The target is a bacterial resolvase/invertase-type recombinase catalytic domain-containing protein.

Target sequence: MCSNVKSFEVGLLVHPAVMFMNSNKSESNIRQIIQQNRQKCSLAGIALMNETIVNKGPNRDIDRDAVNMLINHLITGQYDTVVVENMDDITADESDLEEFMYDAANIGVGFFELSTMQYHMYDTTKCPADRERPIWGGSKCC

Starting minibinder sequence: PPPPLTPAQERQRREAFRQLRRGAFRTGARLAAAGPDEDLAAIAREIVADFRAAAARYGVRPDNNDRYRRLLEQFEIAFEAFIAVR

Folding the sequences together gives this model.
């Protein structure tokens, strides 16, 4: 876990959330896993608002349709939490994951990781190591 | 089937998508910070135009990358739905 990520146990607040899952298992196995994960979220005070976003295939490339669908949910401001089994379900590329968490934190979104039962929030006072020039007209990070 | 991207084309595609992700999150932040008097539709349209211009500078356009085209369509639909609910 990047040193810029704050991690802590969840149990005090109700968090509106969307679940994202990367799996190559059968649809019936995926439905069972989703049901189990909903129970874990309920115990942790996480309110799952929508159907789980499920992605199949390799997880290194962050530029997947399912990840873009996740982004579309997050930018509406309806959620403060993304639920994953493991953080690398989003991407196995540590640099891309750090930037994703940074961008999510800037819109008030953290991550609940079921494998550790920990909440992760990027510290937005820091800058991801691979941040490059800004996209348009603005200041670059850091 | 279409030929694989060259390494240079793949770098351009990845950079364009990174810029698009950054722009999407900036849109979310800008819309959340918008005051009650601001025109959200005008803000969203301006940001989508900046998306298109930024990606074009890296050589990635809707007519040469199906994944980029689909991403743009999804974002434009989501923005319009978000504004219509507000």
């Amino acid at each position: 876990m990047c040193s810029n990520v704050k991690s802590f146990e969840v149990g005090l607040l109700v968090h509106p959330a969307v679940m994202f899952m990367n799996s190559n298992k059968s649809e019936s196995n995926i439905r069972q896993i989703i049901q189990q994960n909903r129970q874990k979220c309920s115990l942790a005070g996480i309110a799952l608002m929508n159907e789980t976003i499920v992605n199949k295939g390799p997880n290194r490339d962050i530029d997947r349709d399912a990840v873009n669908m996740l982004i579309n949910h997050l930018i509406t401001g309806q959620y403060d939490t993304v639920v994953v089994e493991n953080m690398d379900d989003i991407t196995a590329d540590e640099s891309d994951l750090e930037e994703f968490m940074y961008d999510a934190a800037n819109i008030g979104v953290g991550f609940f990781e079921l494998s550790t039962m920990q909440y992760h929030m990027y510290d937005t006072t820091k800058c991801p190591a691979d941040r490059e020039r800004p996209i348009w007209g603005g200041s670059k990070c850091c | 089937p279409p030929p694989p991207l060259t390494p240079a084309q793949e770098r351009q595609r990845r950079e364009a998508f990174r810029q698009l992700r950054r722009g999407a999150f900036r849109t979310g932040a800008r819309l959340a910070a918008a005051g009650p008097d601001e025109d959200l539709a005008a803000i969203a349209r301006e940001i989508v135009a900046d998306f298109r211009a930024a990606a074009a500078r890296y050589g990635v356009r809707p007519d040469n990358n199906d994944r980029y085209r689909r991403l743009l369509e999804q974002f434009e639909i989501a923005f319009e739905a978000f504004i219509a609910v507000r």

All structures and outcomes here come from computational prediction, and none has been measured.

## R13N, R22E and R57Y

The first variant combines R13N, R22E and R57Y, and ranks far lower than the starting sequence. It cannot be placed reliably, so we have only the old contacts to go on. In binder helix 1, R13 forms salt bridges with target D61 and D63, and R22 with E99, while R57 in helix 2 has no stable partner. Losing positive charge opposite acidic residues is a plausible cause, though no single change can be blamed.

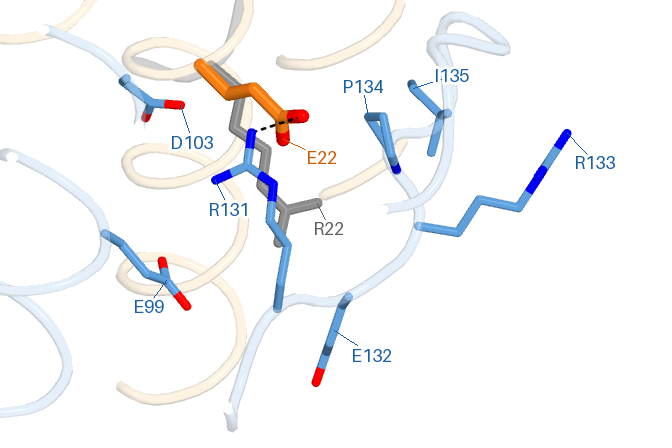
R22E near target E99, R131 and I135, with the old side chain gray, the new one orange and target residues blue. These views use one predicted model apiece and draw its polar contacts as dashes; some don't hold up in repeat predictions, and the text doesn't count them.

## F25Y

With F25Y alone, predicted binding is much weaker. Binder F25, on helix 1, sits among target I71, F100, D103, A104 and I107, a mostly hydrophobic pocket between helices. Tyrosine adds only a hydroxyl, yet the complex becomes uncertain, suggesting that the pocket lacks the room or a hydrogen-bond partner for it.

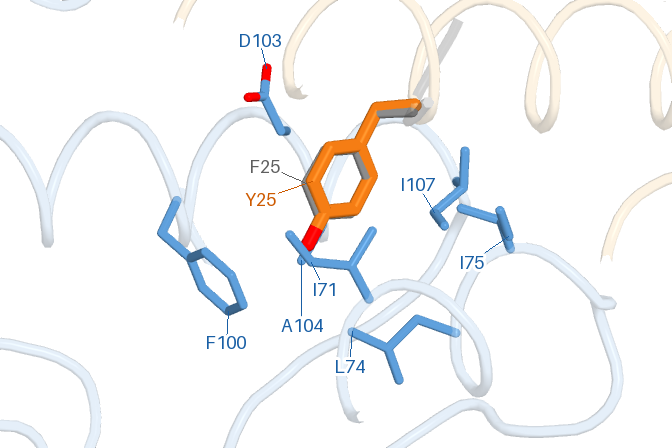
F25Y among target I71, F100, A104 and I107.

## F25N

Changing the same position with F25N also ranks far lower, leaving no dependable binding mode. Asparagine is small and polar, and probably cannot replace the ring against the target's nonpolar side chains. Excess bulk therefore cannot be the only way to upset this site.

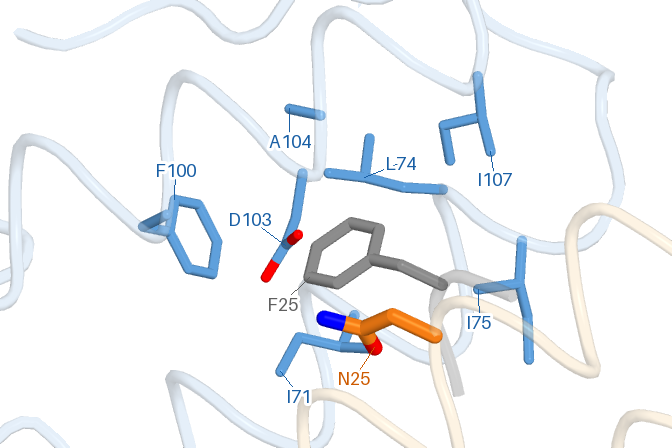
F25N overlaid on the parent's pose, near target I71, F100 and I107.

## G23I, R26M and D50L

Together, G23I, R26M and D50L leave predicted binding essentially unchanged. On binder helix 1, I23 rests against target W136, which the glycine only grazed, and M26 gains a contact with target S139. On helix 2, L50 loses the aspartate's contact with W136. These effects may cancel, or this target loop may matter little. The changes are not kept.

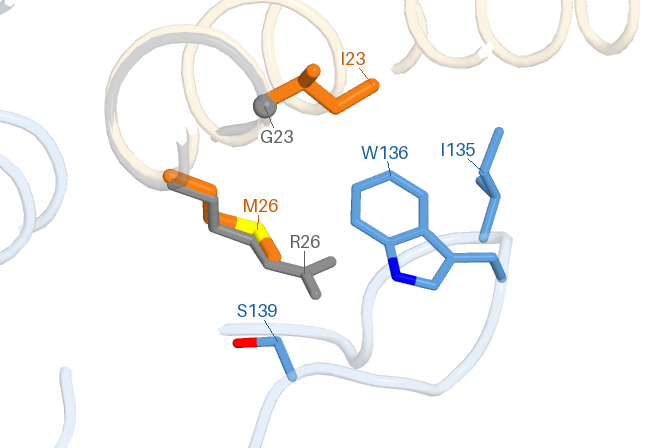
G23I and R26M beside target I135, W136 and S139.

## F17A

The F17A variant ranks about level with the parent sequence and is not carried forward. The helix 1 ring lies against target D63, whereas alanine hardly reaches it, and binder R14 also loses its salt bridge to target D96. A phenyl ring is an indifferent partner for a carboxylate, which may be why it is dispensable.

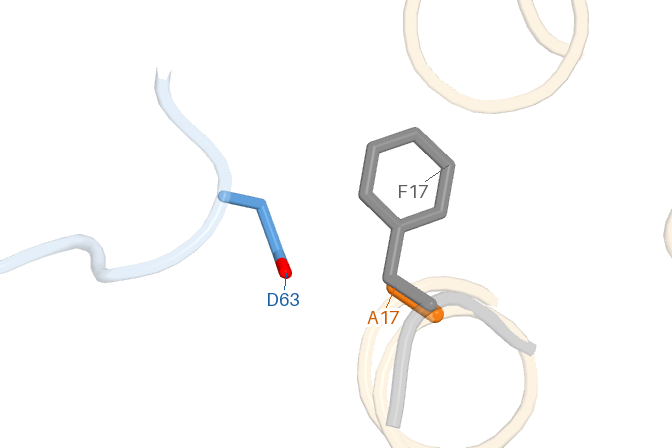
F17A opposite target D63.

## R21Y

R21Y is expected to hurt binding badly. Binder R21, on helix 1, does two jobs: it lies against target I62 and I71, and its charged tip pairs with D63. Tyrosine could offer nonpolar surface but not the salt bridge, and its rigid ring may fit poorly. The variant's placement is too uncertain to separate these explanations.

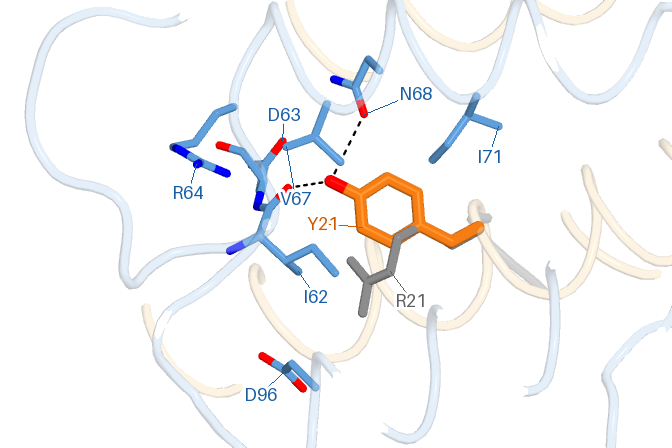
R21Y near target I62, D63 and I71.

## Q19F and R22Y

Pairing Q19F with R22Y in helix 1 reduces predicted binding. Both rings retain contact with target I135 and add W136. Binder Y22 stays against target R131, but gives up the arginine's salt bridge to E99 and hydrogen bond to the R133 backbone. Binder R18 also comes near the like-charged R131. The added packing, including some on helix 3, apparently does not compensate.

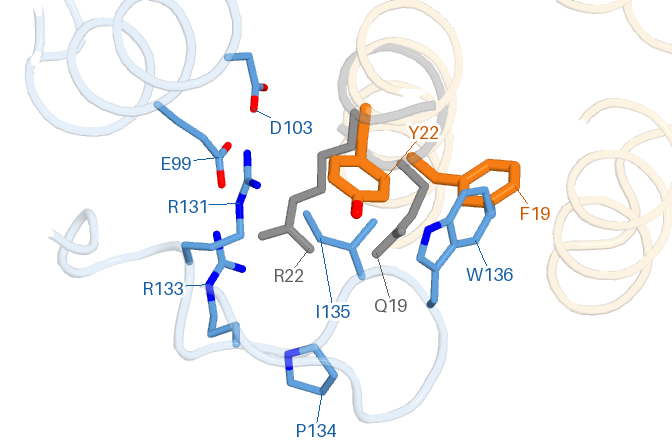
Q19F and R22Y with target E99, R131, I135 and W136.

## F17K, F25D and G28Y

A variant carrying F17K, F25D and G28Y, all in helix 1, ranks far lower. No convincing complex emerges. Putting a carboxylate into the hydrophobic pocket is the obvious suspect, given the earlier changes to F25. However, binder G28 lies just against target I75 and I107, so a tyrosine there could also crowd the interface.

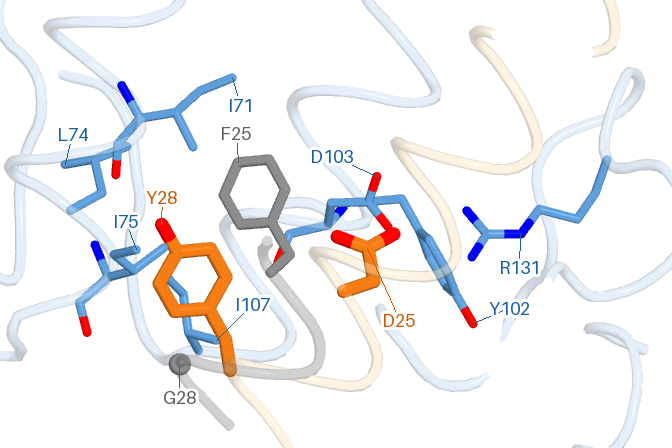
F25D and G28Y overlaid on the parent's pose, near target I71, I75, D103 and I107.

## R21D and F75L

With R21D and F75L, the binder is predicted to bind much more weakly, and its position on the target is unresolved. Aspartate would face target D63 with a like charge and is probably too short to cover I62 and I71. Binder F75, on helix 3, only brushes target N72 in the parent sequence, making R21D the likelier cause.

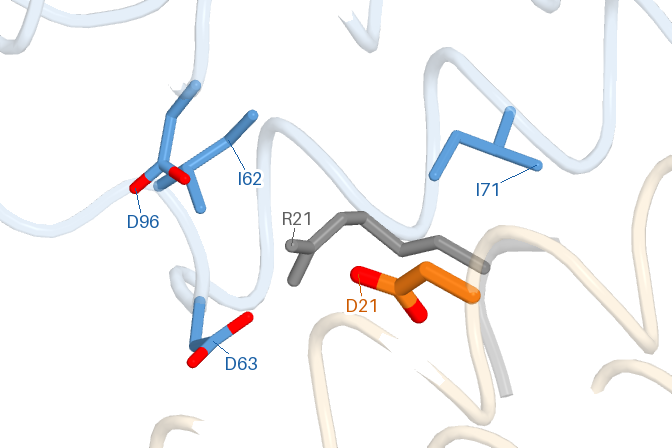
R21D overlaid on the parent's pose, beside target I62, D63 and I71.

## R22E and F25Q

Predicted binding is greatly reduced by R22E with F25Q. There is again no trustworthy arrangement to inspect. In the parent's geometry, binder E22 would confront target E99, and Q25 would put a polar amide in the hydrophobic pocket. Either could contribute.

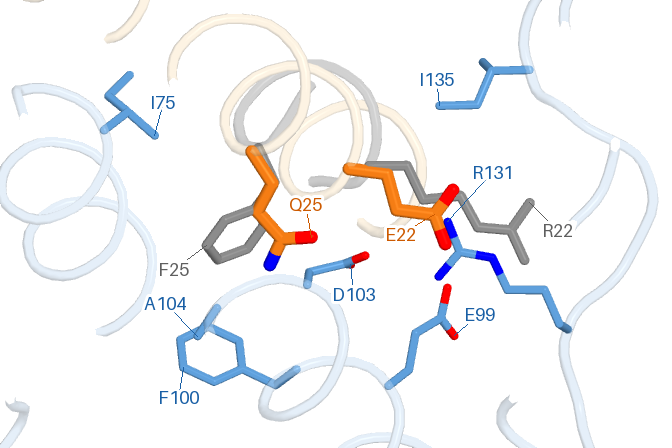
R22E and F25Q overlaid on the parent's pose, near target E99, F100 and R131.

## A32K, L71F and V85R

The combination of A32K, L71F and V85R ranks far higher and becomes the parent sequence. Neither A32 on binder helix 1 nor V85 on helix 3 had a consistent contact. Now K32 lies along target I75 and hydrogen-bonds to the backbone of L74 and G77, while R85 bonds to the backbone of T76. Binder F71 meets target N68, as leucine did, and binder Q74 and A78 add contacts with target M69 and T76.

A target helix ends at T76, and the exposed carbonyls of a helix end suit long, positively charged donors. That may explain the gain, although the changes are not tested separately.

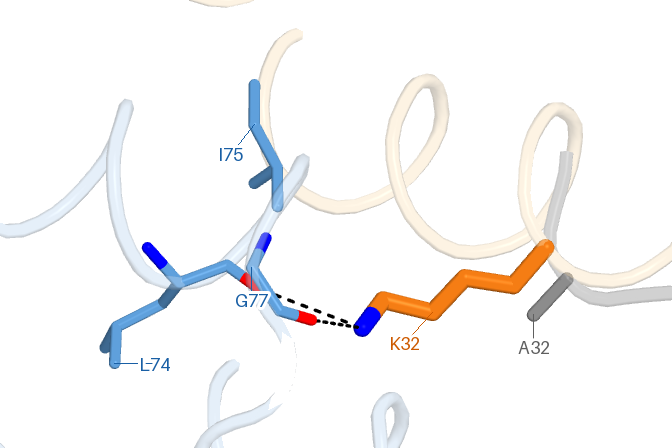
A32K beside target L74, I75 and G77.

## A24Y

Against this new parent sequence, A24Y ranks lower. The helix 1 alanine makes glancing contact with target I71 and I75. Tyrosine presses against I71, but binder Q74 loses its contact with target M69. The large ring may be wedging apart surfaces that fit better around a small residue.

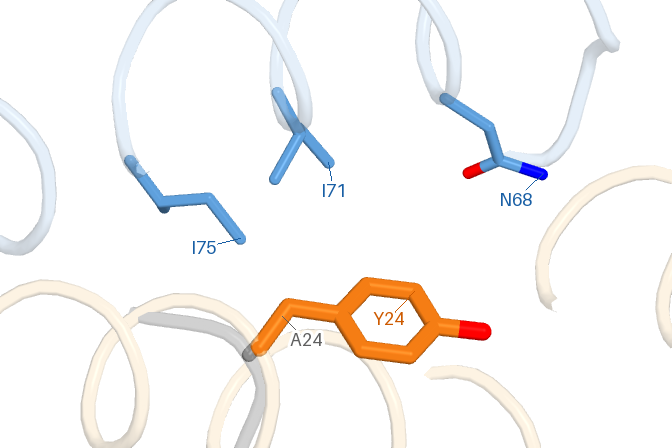
A24Y near target N68, I71 and I75.

## R22Y

On its own, R22Y leaves predicted binding about the same and is not kept. The arginine's links to target E99 and the R133 backbone go, but so does its closeness to the positive R131. Tyrosine instead meets target P134, W136 and C141, while binder R18 approaches R131 and bonds to the E132 backbone. The salt bridge from position 22 thus appears replaceable. Q19F may explain the earlier pair's decline, though the parent sequence differed then.

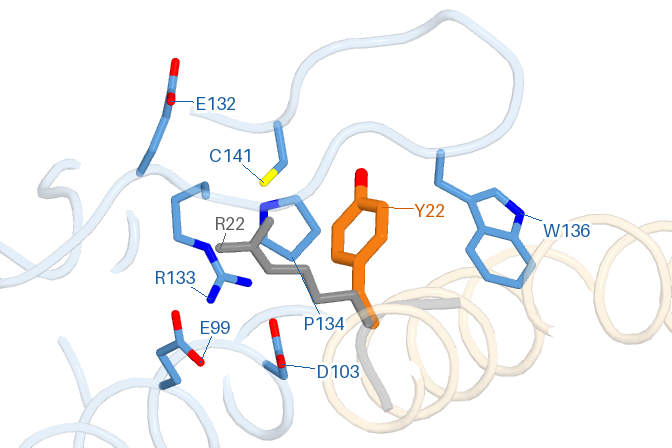
R22Y with target E99, P134, W136 and C141.

## A54I

Predicted binding is stronger with A54I, which is carried forward. On binder helix 2, alanine touches target W136, whereas isoleucine has no persistent partner. Binder Q74 gains a contact with target N72, but binder F17, R18 and K32 lose contacts with target D63, E99 and L74, respectively. The contacts do not explain the improvement.

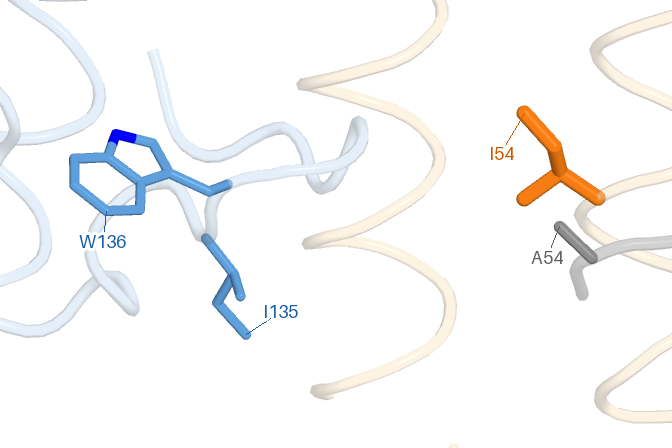
A54I near target I135 and W136.

## G28T and F71K

Adding G28T and F71K improves predicted binding, and both enter the parent sequence. Where glycine scarcely reached target I75, binder T28 hydrogen-bonds to its backbone and nestles against I75 and I107, a setting that suits threonine's hydroxyl and methyl groups. On helix 3, K71 keeps the contact with target N68 and trades a backbone hydrogen bond with N72 for a bond to the D63 backbone.

The binder also shifts: its F25 reaches target L74, its F17 and R18 regain their packing, and its R70 loses a salt bridge to target D65. The gain could come from either change or both.

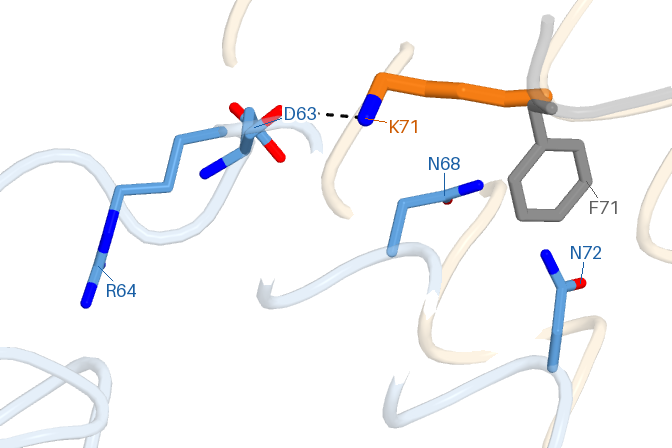
F71K among target D63, R64, N68 and N72.

## F17N and Q19E

The variant with F17N and Q19E is predicted to bind more weakly. These helix 1 positions still touch target D63 and I135, respectively, but the surrounding polar network rearranges. Binder R13 and K71 lose their bonds to D63, and R18 loses its bond to the target D130 backbone and nears R131. New salt bridges from binder R21 to target E99 and from R22 to D103 seem not to offset this. The added negative charge may be unsettling the arginines.

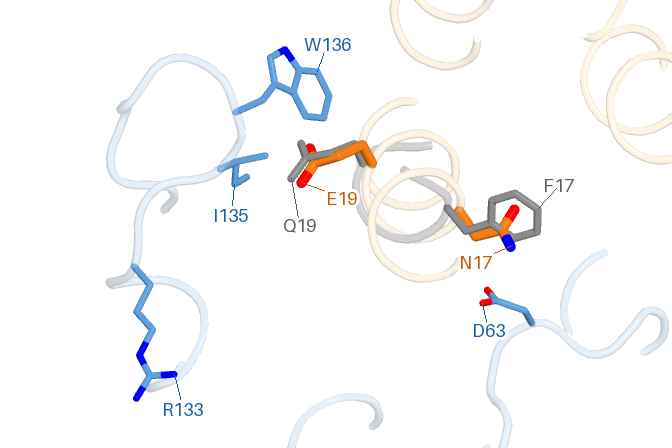
F17N and Q19E near target D63, R133 and I135.

## R85Q

With R85Q, predicted binding is roughly unchanged, and the parent sequence keeps arginine. Near the end of binder helix 3, R85 bonds to the target T76 backbone and leans on Q78, whereas glutamine holds neither contact. These interactions appear to add little, at least in this background.

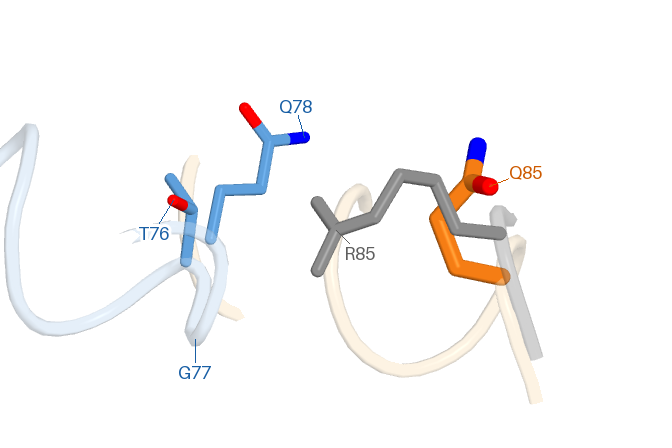
R85Q beside target T76, G77 and Q78.

## What the predictions favor

The best design carries G28T, A32K, A54I, L71K and V85R. It ranks far higher than the start, and its interface is predicted with confidence.

Final sequence: PPPPLTPAQERQRREAFRQLRRGAFRTTARLKAAGPDEDLAAIAREIVADFRAIAARYGVRPDNNDRYRRKLEQFEIAFEAFIARR

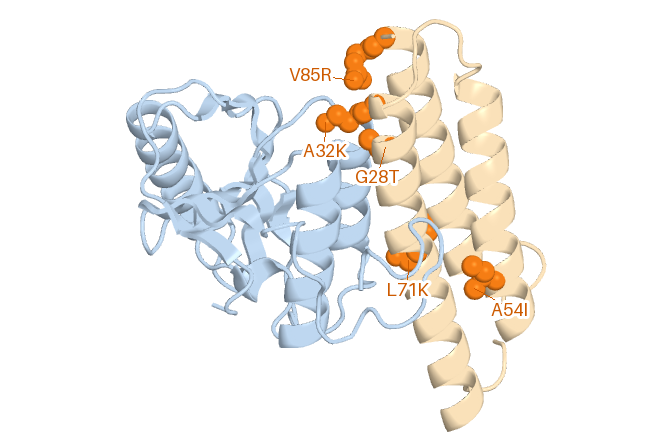
The final complex, with the target pale blue, the binder pale orange and side chains that differ from the start as orange spheres.

The predictions favor a binder anchored by two helix 1 residues. Position 25 wants phenylalanine in the pocket lined by target I71, L74, F100, A104 and I107. Position 21 wants arginine, which covers target I62 and I71 while pairing with D63. Around them, binder R13, R18 and R22 meet the acidic D63 and E99, although position 22 also accepts tyrosine.

Target I75 and its helix end favor a mix of packing and backbone hydrogen bonds. The best design supplies a small A24, a threonine at 28, and F75, A78 and F79 from helix 3. Binder K32 and K71 reach the backbone of target I107 and D63. Support for T28, K32 and K71 comes only from combined changes, and I54 is favored for no evident contact reason. Binder F17 and R85 can each be replaced at little predicted cost.

The changes to avoid are polar substitutes for binder F25, even tyrosine, the loss of R21, and a bulky ring at 24. Acidic residues along this face of helix 1 also look unfavorable, though each was tried only alongside other changes. Extra hydrophobic contact with the target loop around I135 and W136 brings no predicted gain in these variants.